# Side-chain swaps in an antibody Fv against a DUF1858 protein

The target was a DUF1858 domain-containing protein from Deferribacterales.

Target sequence: MKISKDMIIVDVLRKYPKVVEVFEKFNMGCVSCLGVQNESIEKGCMMHGINPDELINELEKFINENY

Starting Fv, numbered sequentially along each chain: VH: QVQLKESGPGLVAPSQSLSITCTVSGFSLTSYDVNWVRQPPGKGLEWLGMISYDGSAAYNSALKSRLSISKDNSKSQVFLKMNSLHTDDTARYYCARATFVRFSYWGQGTTLTVSS VL: DIQMTQSPASLSASVGETVTITCRASGNIDKILAWYQQKQGKSPQLLVYYASYLADGVPSRFSGSGSGTQYSLKINSLQPEDFGSYYCQHIDYDPTTFGGGTKLEIK

This is the structural model for those sequences.
């Protein structure tokens, strides 16, 4: 599965619910970040000071191993 | 390693104010939301409100006029204040760390009794 | 605001029985629902998140299911340690809503 920076975080979670574990590992699991915002992975990473390439790599790895 | 611990006054008279502190360790308040939940004796869980990682707060609409939640990120403390106490505010008060899908970590709770 | 209606409010059962607890939401919650167990005098403990995923360390005799507005927690082959109170919760920024609870007692 290929994850891109412009994908909406909530849409990824709806498709692969267990990836919440990856977002939590990156300190991106907060309710206010995910529950009320249609933010892309890129914008969410920018708001939290996170390298989006690192997050995407871990998301793709996790999805491949668990789905 | 993640811990939350509530501390409060125990006993307060009606019409006075409550102040409870949630002290956290094992995580940063700049990275996670913290929620407040209470439970009257023998009754269910009631959400009171939350403070977001960015400092914004939301409140149970039925209690909003009496509640204030704030935090000090550098002290790892979250504060719950409630004014104009009634005897039916008697409850155990919890703080909990929340994510989008779950409240994984809860404090042990602290009991407040509102009595003359 | 979403309201959560949990039933039954109390339930009596024997060790080895299977029980089901239900929650109905007043609107679609898209599986954003958690289940908690609370033993007397203790803090709530997470059992299930996102309607059907077991929290770490939770025995496989627990299972969650549902979608839209209807959700269930099933406990197969009850053990003595399963007696206590159970709560569903819909998580949102404003508000987060708990069900009214189910007290599960030994028959």

All structures and binding changes here were predicted by computation, and none was observed experimentally.

## VH S52N

Incorporating VH S52N was predicted to leave affinity about the same. In CDR-H2, VH Ser52 hydrogen-bonded to target Ser32, whereas the longer asparagine simply rested against it. That bond seemed replaceable, but with nothing gained, the starting design remained the parent.

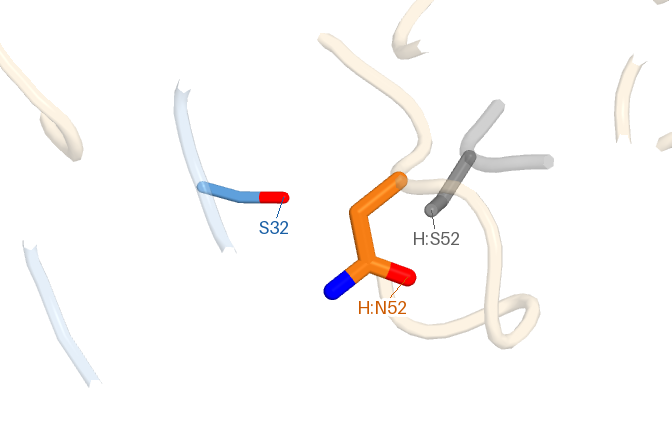
VH S52N beside target Ser32, with the old side chain gray, the new one orange and the target blue. The close-ups each come from a single predicted structure, whose polar contacts are dashed; the text counts only contacts that most of the models share.

## VH Y53I

The VH Y53I variant's predicted affinity was roughly maintained. The CDR-H2 tyrosine lay against target Cys30, Cys33 and His48, while isoleucine reached only Cys30. The ring's wider reach apparently added little, and the parent stayed as it was.

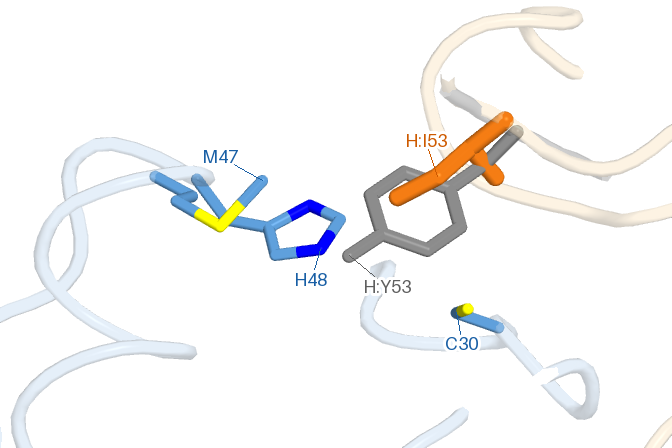
VH Y53I near target Cys30, Met47 and His48, with the old binder laid onto the new pose.

## VH Y32F

With VH Y32F, the modelled complex seemed more tightly bound. In CDR-H1, VH Tyr32 had touched target Asn27 and hydrogen-bonded to it and to the Glu24 backbone. Phenylalanine gave up those bonds and settled against Glu24, Asn27 and Gly29, suggesting that the seating of the ring mattered more than its hydroxyl. This became the parent.

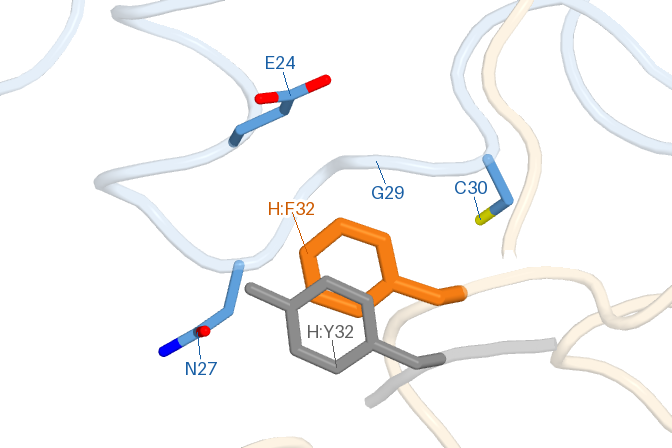
VH Y32F with target Glu24, Asn27, Gly29 and Cys30.

## VH A98F

The VH A98F variant probably bound about equally well, by the prediction. In CDR-H3, VH Ala98 only grazed target Gly29. Phenylalanine reached target Val31, but VH Val101 lost its contact with target Val20, so gain and loss may have cancelled. Alanine stayed.

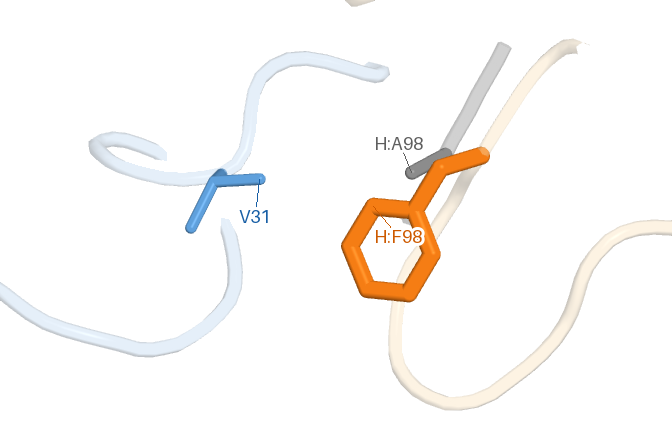
VH A98F beside target Val31.

## VH R97K + VL Y53T

The predicted consequence of VH R97K + VL Y53T was weakened binding. In the parent, VH Arg97 of CDR-H3 just brushed target Glu24, and VL Tyr53 of CDR-L2 covered target Pro17 and Lys18. The variant could not be placed reliably, leaving no new contacts to interpret. Losing the aromatic cover was a plausible cause, but this round did not separate the swaps, and both were dropped.

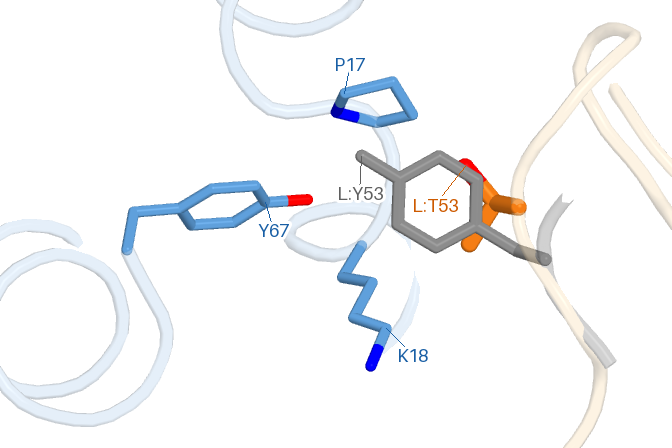
VL Y53T with target Pro17, Lys18 and Tyr67.

## VH Y53N + VH T99S

Incorporating VH Y53N + VH T99S was predicted to boost affinity. VH Tyr53 touched target Cys30, Val36 and His48 in this parent, and asparagine kept only Cys30. In CDR-H3, VH Ser99 retained the threonine's contacts with target Glu24 and Gly29 and added a hydrogen bond to Glu24.

Elsewhere, VH Arg102 met target Val20, and VL Asp30 formed a salt bridge with target Arg14. The smaller side chains may have let the Fv settle differently, though this round alone could credit neither. Both were carried forward.

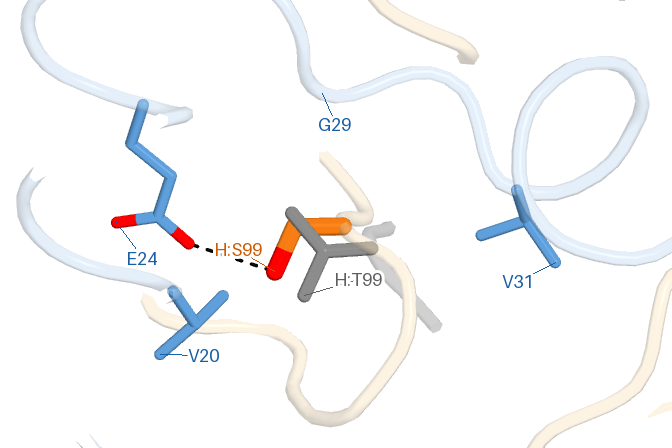
VH T99S with target Val20, Glu24, Gly29 and Val31.

## VL I32W

The VL I32W variant's computed affinity was essentially maintained. VL Ile32 in CDR-L1 had no persistent contact with the target, while tryptophan reached target Val10 and Arg14. Why the added surface brought no benefit was unclear from the contacts, and the swap was not kept.

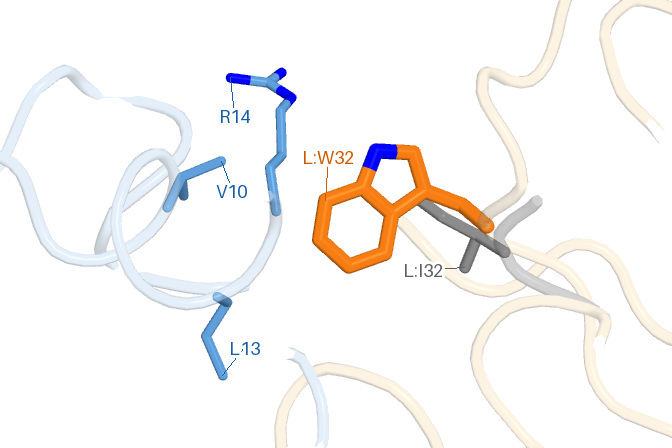
VL I32W with target Val10, Leu13 and Arg14.

## VH V101L

With VH V101L, the complex seemed more tightly bound in the prediction. Valine at this CDR-H3 position touched target Val20; leucine, a carbon longer, spanned Pro17 as well. VH Phe100 also gained packing against target Gly29 and Cys30, and VL Tyr93 against target Val31. Leucine probably filled this nonpolar patch better, and the variant became the parent.

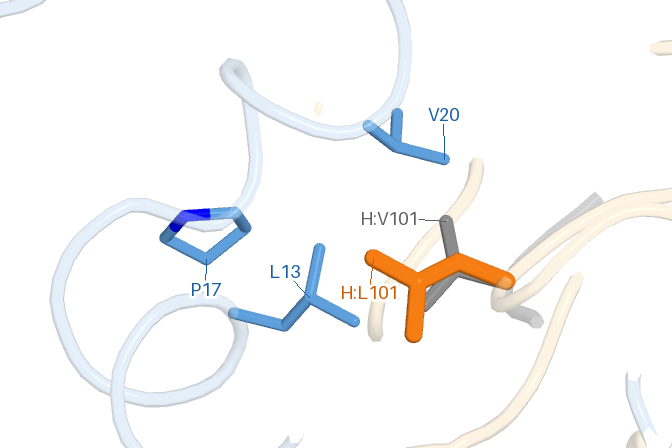
VH V101L with target Leu13, Pro17 and Val20.

## VH F100Y

The VH F100Y variant was expected to bind the target better. Both rings occupied the same largely hydrophobic pocket, formed by target Ile9, Leu13, Phe23, Met28, Gly29, Cys30 and Leu34. Elsewhere, VL Tyr93 lost touch with target Gly35. The added hydroxyl had no evident partner, so the contacts did not explain the gain. Tyrosine was carried forward.

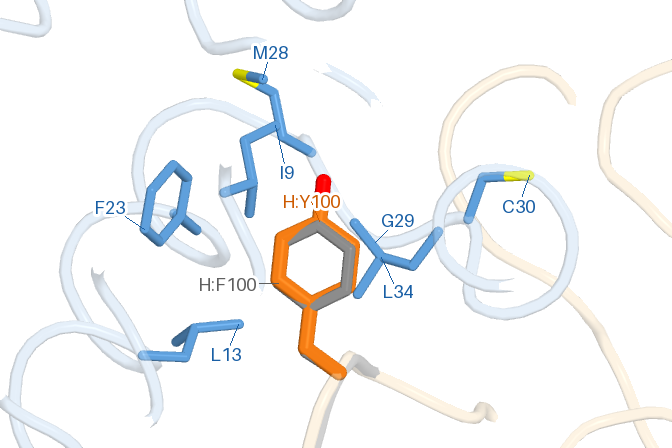
VH F100Y among target Ile9, Leu13, Phe23, Met28 and Leu34.

## VL Y53K

The computed consequence of VL Y53K was greatly weakened binding. VL Tyr53 had lain across target Pro17 and Lys18, and the lysine variant gave no trustworthy pose. Aromatic rings stack well on proline, and lysine would remove that face while bringing a positive charge near Lys18. Ring loss would also fit the earlier round containing VL Y53T. The tyrosine stayed.

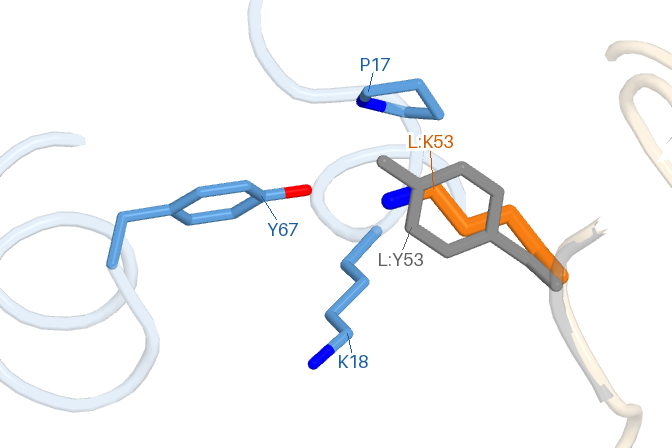
VL Y53K laid onto the parent's pose, near target Pro17, Lys18 and Tyr67.

## VH Y100V

Incorporating VH Y100V was predicted to reduce affinity. Of the pocket that tyrosine had filled, valine touched only target Leu13, with a main-chain hydrogen bond to Gly29. VH Asp33 and VH Asn53 gained hydrogen bonds to target Ser32, while VH Ser31 lost its backbone bond to Gly29. The new polar contacts apparently could not make up for an underfilled pocket, and the parent was retained.

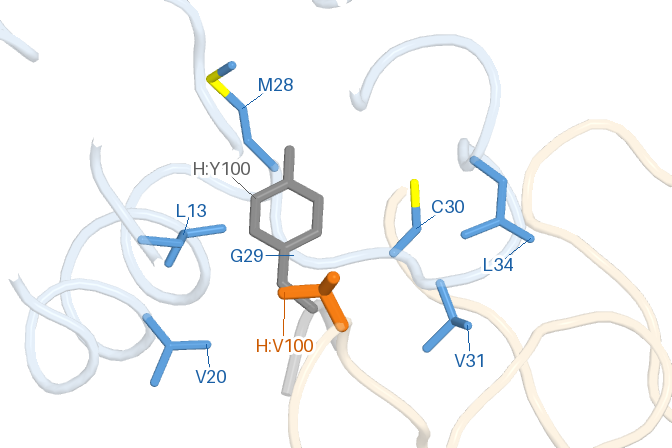
VH Y100V with target Leu13, Met28, Gly29 and Leu34.

## VH D33Y + VH S99D

The VH D33Y + VH S99D variant's predicted affinity decreased sharply. In the parent, VH Asp33 of CDR-H1 sat against target Cys30 and hydrogen-bonded to the backbone of Val31 and Ser32, while VH Ser99 bonded to target Glu24. No dependable pose emerged for the variant. Tyrosine may have been too bulky for the backbone site, and the new aspartate may have repelled Glu24, but the blame could not be divided. Neither was kept.

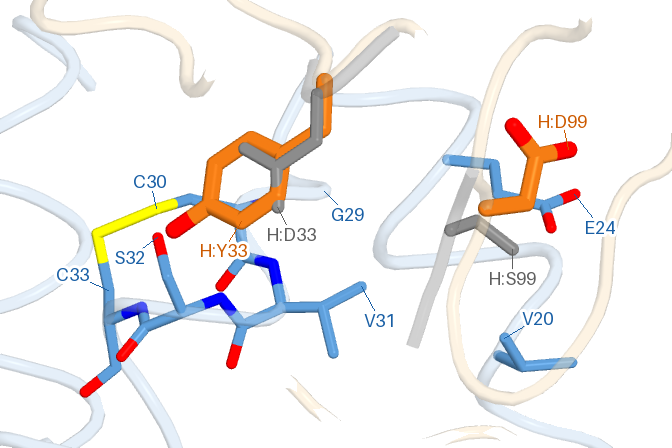
VH D33Y + VH S99D laid onto the parent's pose, near target Glu24, Cys30, Val31 and Ser32.

## VH S99T

With VH S99T, the modelled complex seemed more loosely bound. The restored threonine kept serine's hydrogen bond to target Glu24 and added contact with Gly29, and VH Asp33 gained a bond to target Ser32, so the contacts did not account for the loss. The reversion did isolate half of the earlier VH Y53N + VH T99S pair: serine was preferred, at least in this parent, and it stayed.

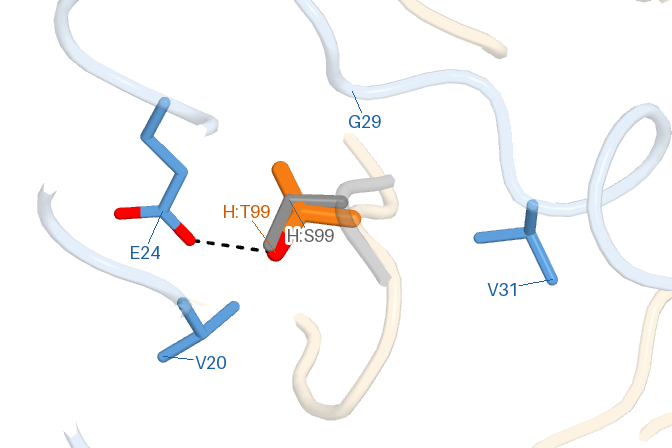
VH S99T with target Val20, Glu24, Gly29 and Val31.

## VH F32W

The VH F32W variant probably bound better, according to the prediction. Tryptophan kept phenylalanine's contacts with target Glu24, Asn27 and Gly29 and added a hydrogen bond to Asn27. VH Asp33 gained a main-chain bond to Gly29, and VH Tyr100 traded target Gly29 and Cys30 for Val31. The indole may have combined phenylalanine's fit with a polar contact like the original tyrosine's. This became the parent.

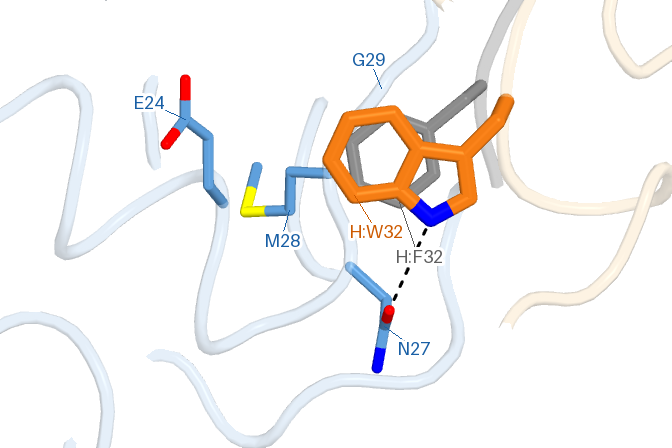
VH F32W with target Glu24, Asn27, Met28 and Gly29.

## VH D33N

The predicted consequence of VH D33N was weaker binding. Aspartate had hydrogen-bonded to the target backbone at Gly29, Val31 and Ser32; asparagine merely leaned on Cys30 and Val31. VH Ser52 also lost its bond to target Ser32, and VH Tyr100 its contacts with target Met28 and Leu34. As the two side chains are nearly the same size, the likely difference was the carboxylate, which can accept bonds from successive backbone NH groups. Aspartate stayed.

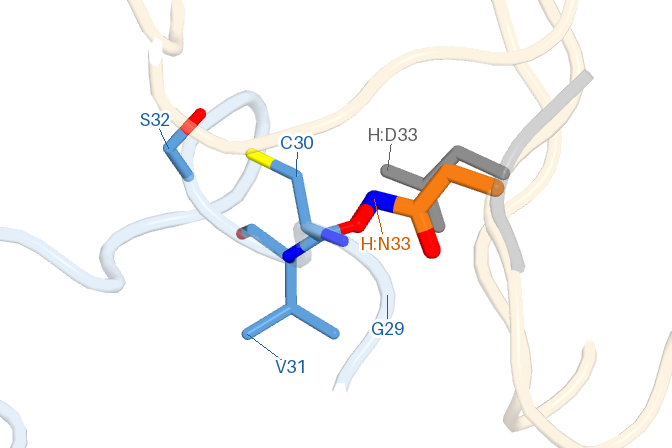
VH D33N with target Gly29, Cys30, Val31 and Ser32.

## VH S31F + VH R102N

Incorporating VH S31F + VH R102N was predicted to reduce affinity severely. In CDR-H1, phenylalanine kept serine's contact with target Asn27 and reached His48, but the main-chain bond to Gly29 disappeared. In CDR-H3, asparagine made no lasting contact where arginine had formed a salt bridge with target Glu24. VH Leu101 also slipped off target Leu13. The lost charge pair was a natural suspect, although neither swap was tested alone. Both were dropped.

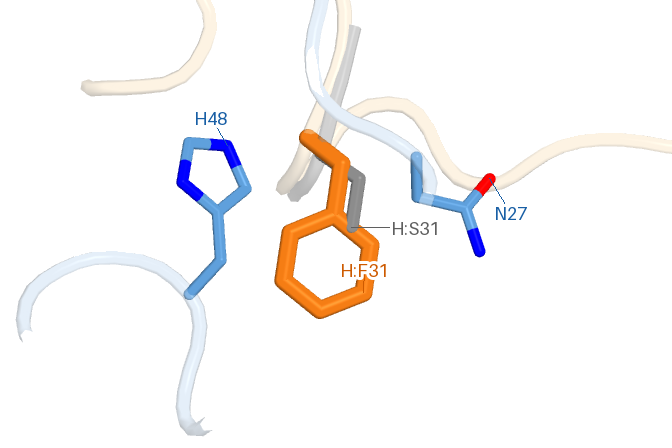
VH S31F with target Asn27 and His48.

## The resulting design and what the predictions favored

The best design overall carried VH Y32W + VH Y53N + VH T99S + VH F100Y + VH V101L, with VL unchanged. It was predicted to bind far better than the start, and its interface was modelled with confidence.

Final Fv: VH: QVQLKESGPGLVAPSQSLSITCTVSGFSLTSWDVNWVRQPPGKGLEWLGMISNDGSAAYNSALKSRLSISKDNSKSQVFLKMNSLHTDDTARYYCARASYLRFSYWGQGTTLTVSS VL: DIQMTQSPASLSASVGETVTITCRASGNIDKILAWYQQKQGKSPQLLVYYASYLADGVPSRFSGSGSGTQYSLKINSLQPEDFGSYYCQHIDYDPTTFGGGTKLEIK

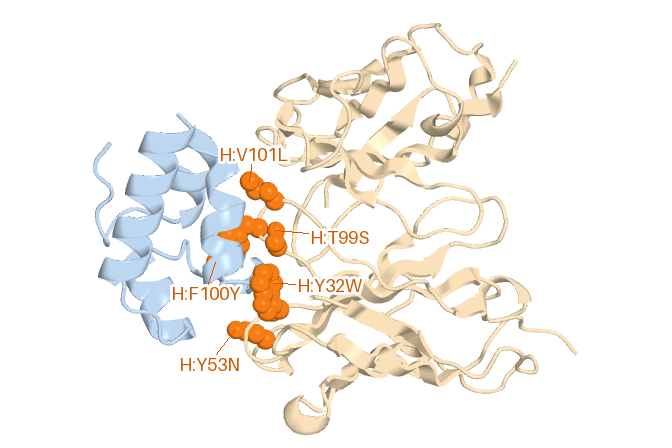
The final complex, with the target pale blue, the binder pale orange and side chains that differ from the start as orange spheres.

The predictions favored a hydrophobic center supplied by CDR-H3. VH position 100 called for an aromatic ring, preferably tyrosine, in the pocket lined by target Ile9, Leu13, Phe23, Met28 and Leu34, with VH Leu101 covering target Leu13, Pro17 and Val20. Rings were also favored on the flanks: VH Trp32 against target Asn27, and VL Tyr53 over target Pro17 and Lys18.

The favored polar anchors were the VH Asp33 carboxylate on the backbone of target Val31 and Ser32, and a small hydroxyl side chain, VH Ser99, at target Glu24, probably supported by the VH Arg102 salt bridge. VH positions 52 and 53 were more tolerant, and extra bulk at VH 98 or VL 32 brought no predicted gain. The predictions argued against shrinking VH Tyr100, neutralizing VH Asp33, returning VH Ser99 to threonine or replacing VL Tyr53 with lysine. Less certainly, since the evidence came from paired swaps, they also disfavored putting an acid beside target Glu24 or removing its arginine partner.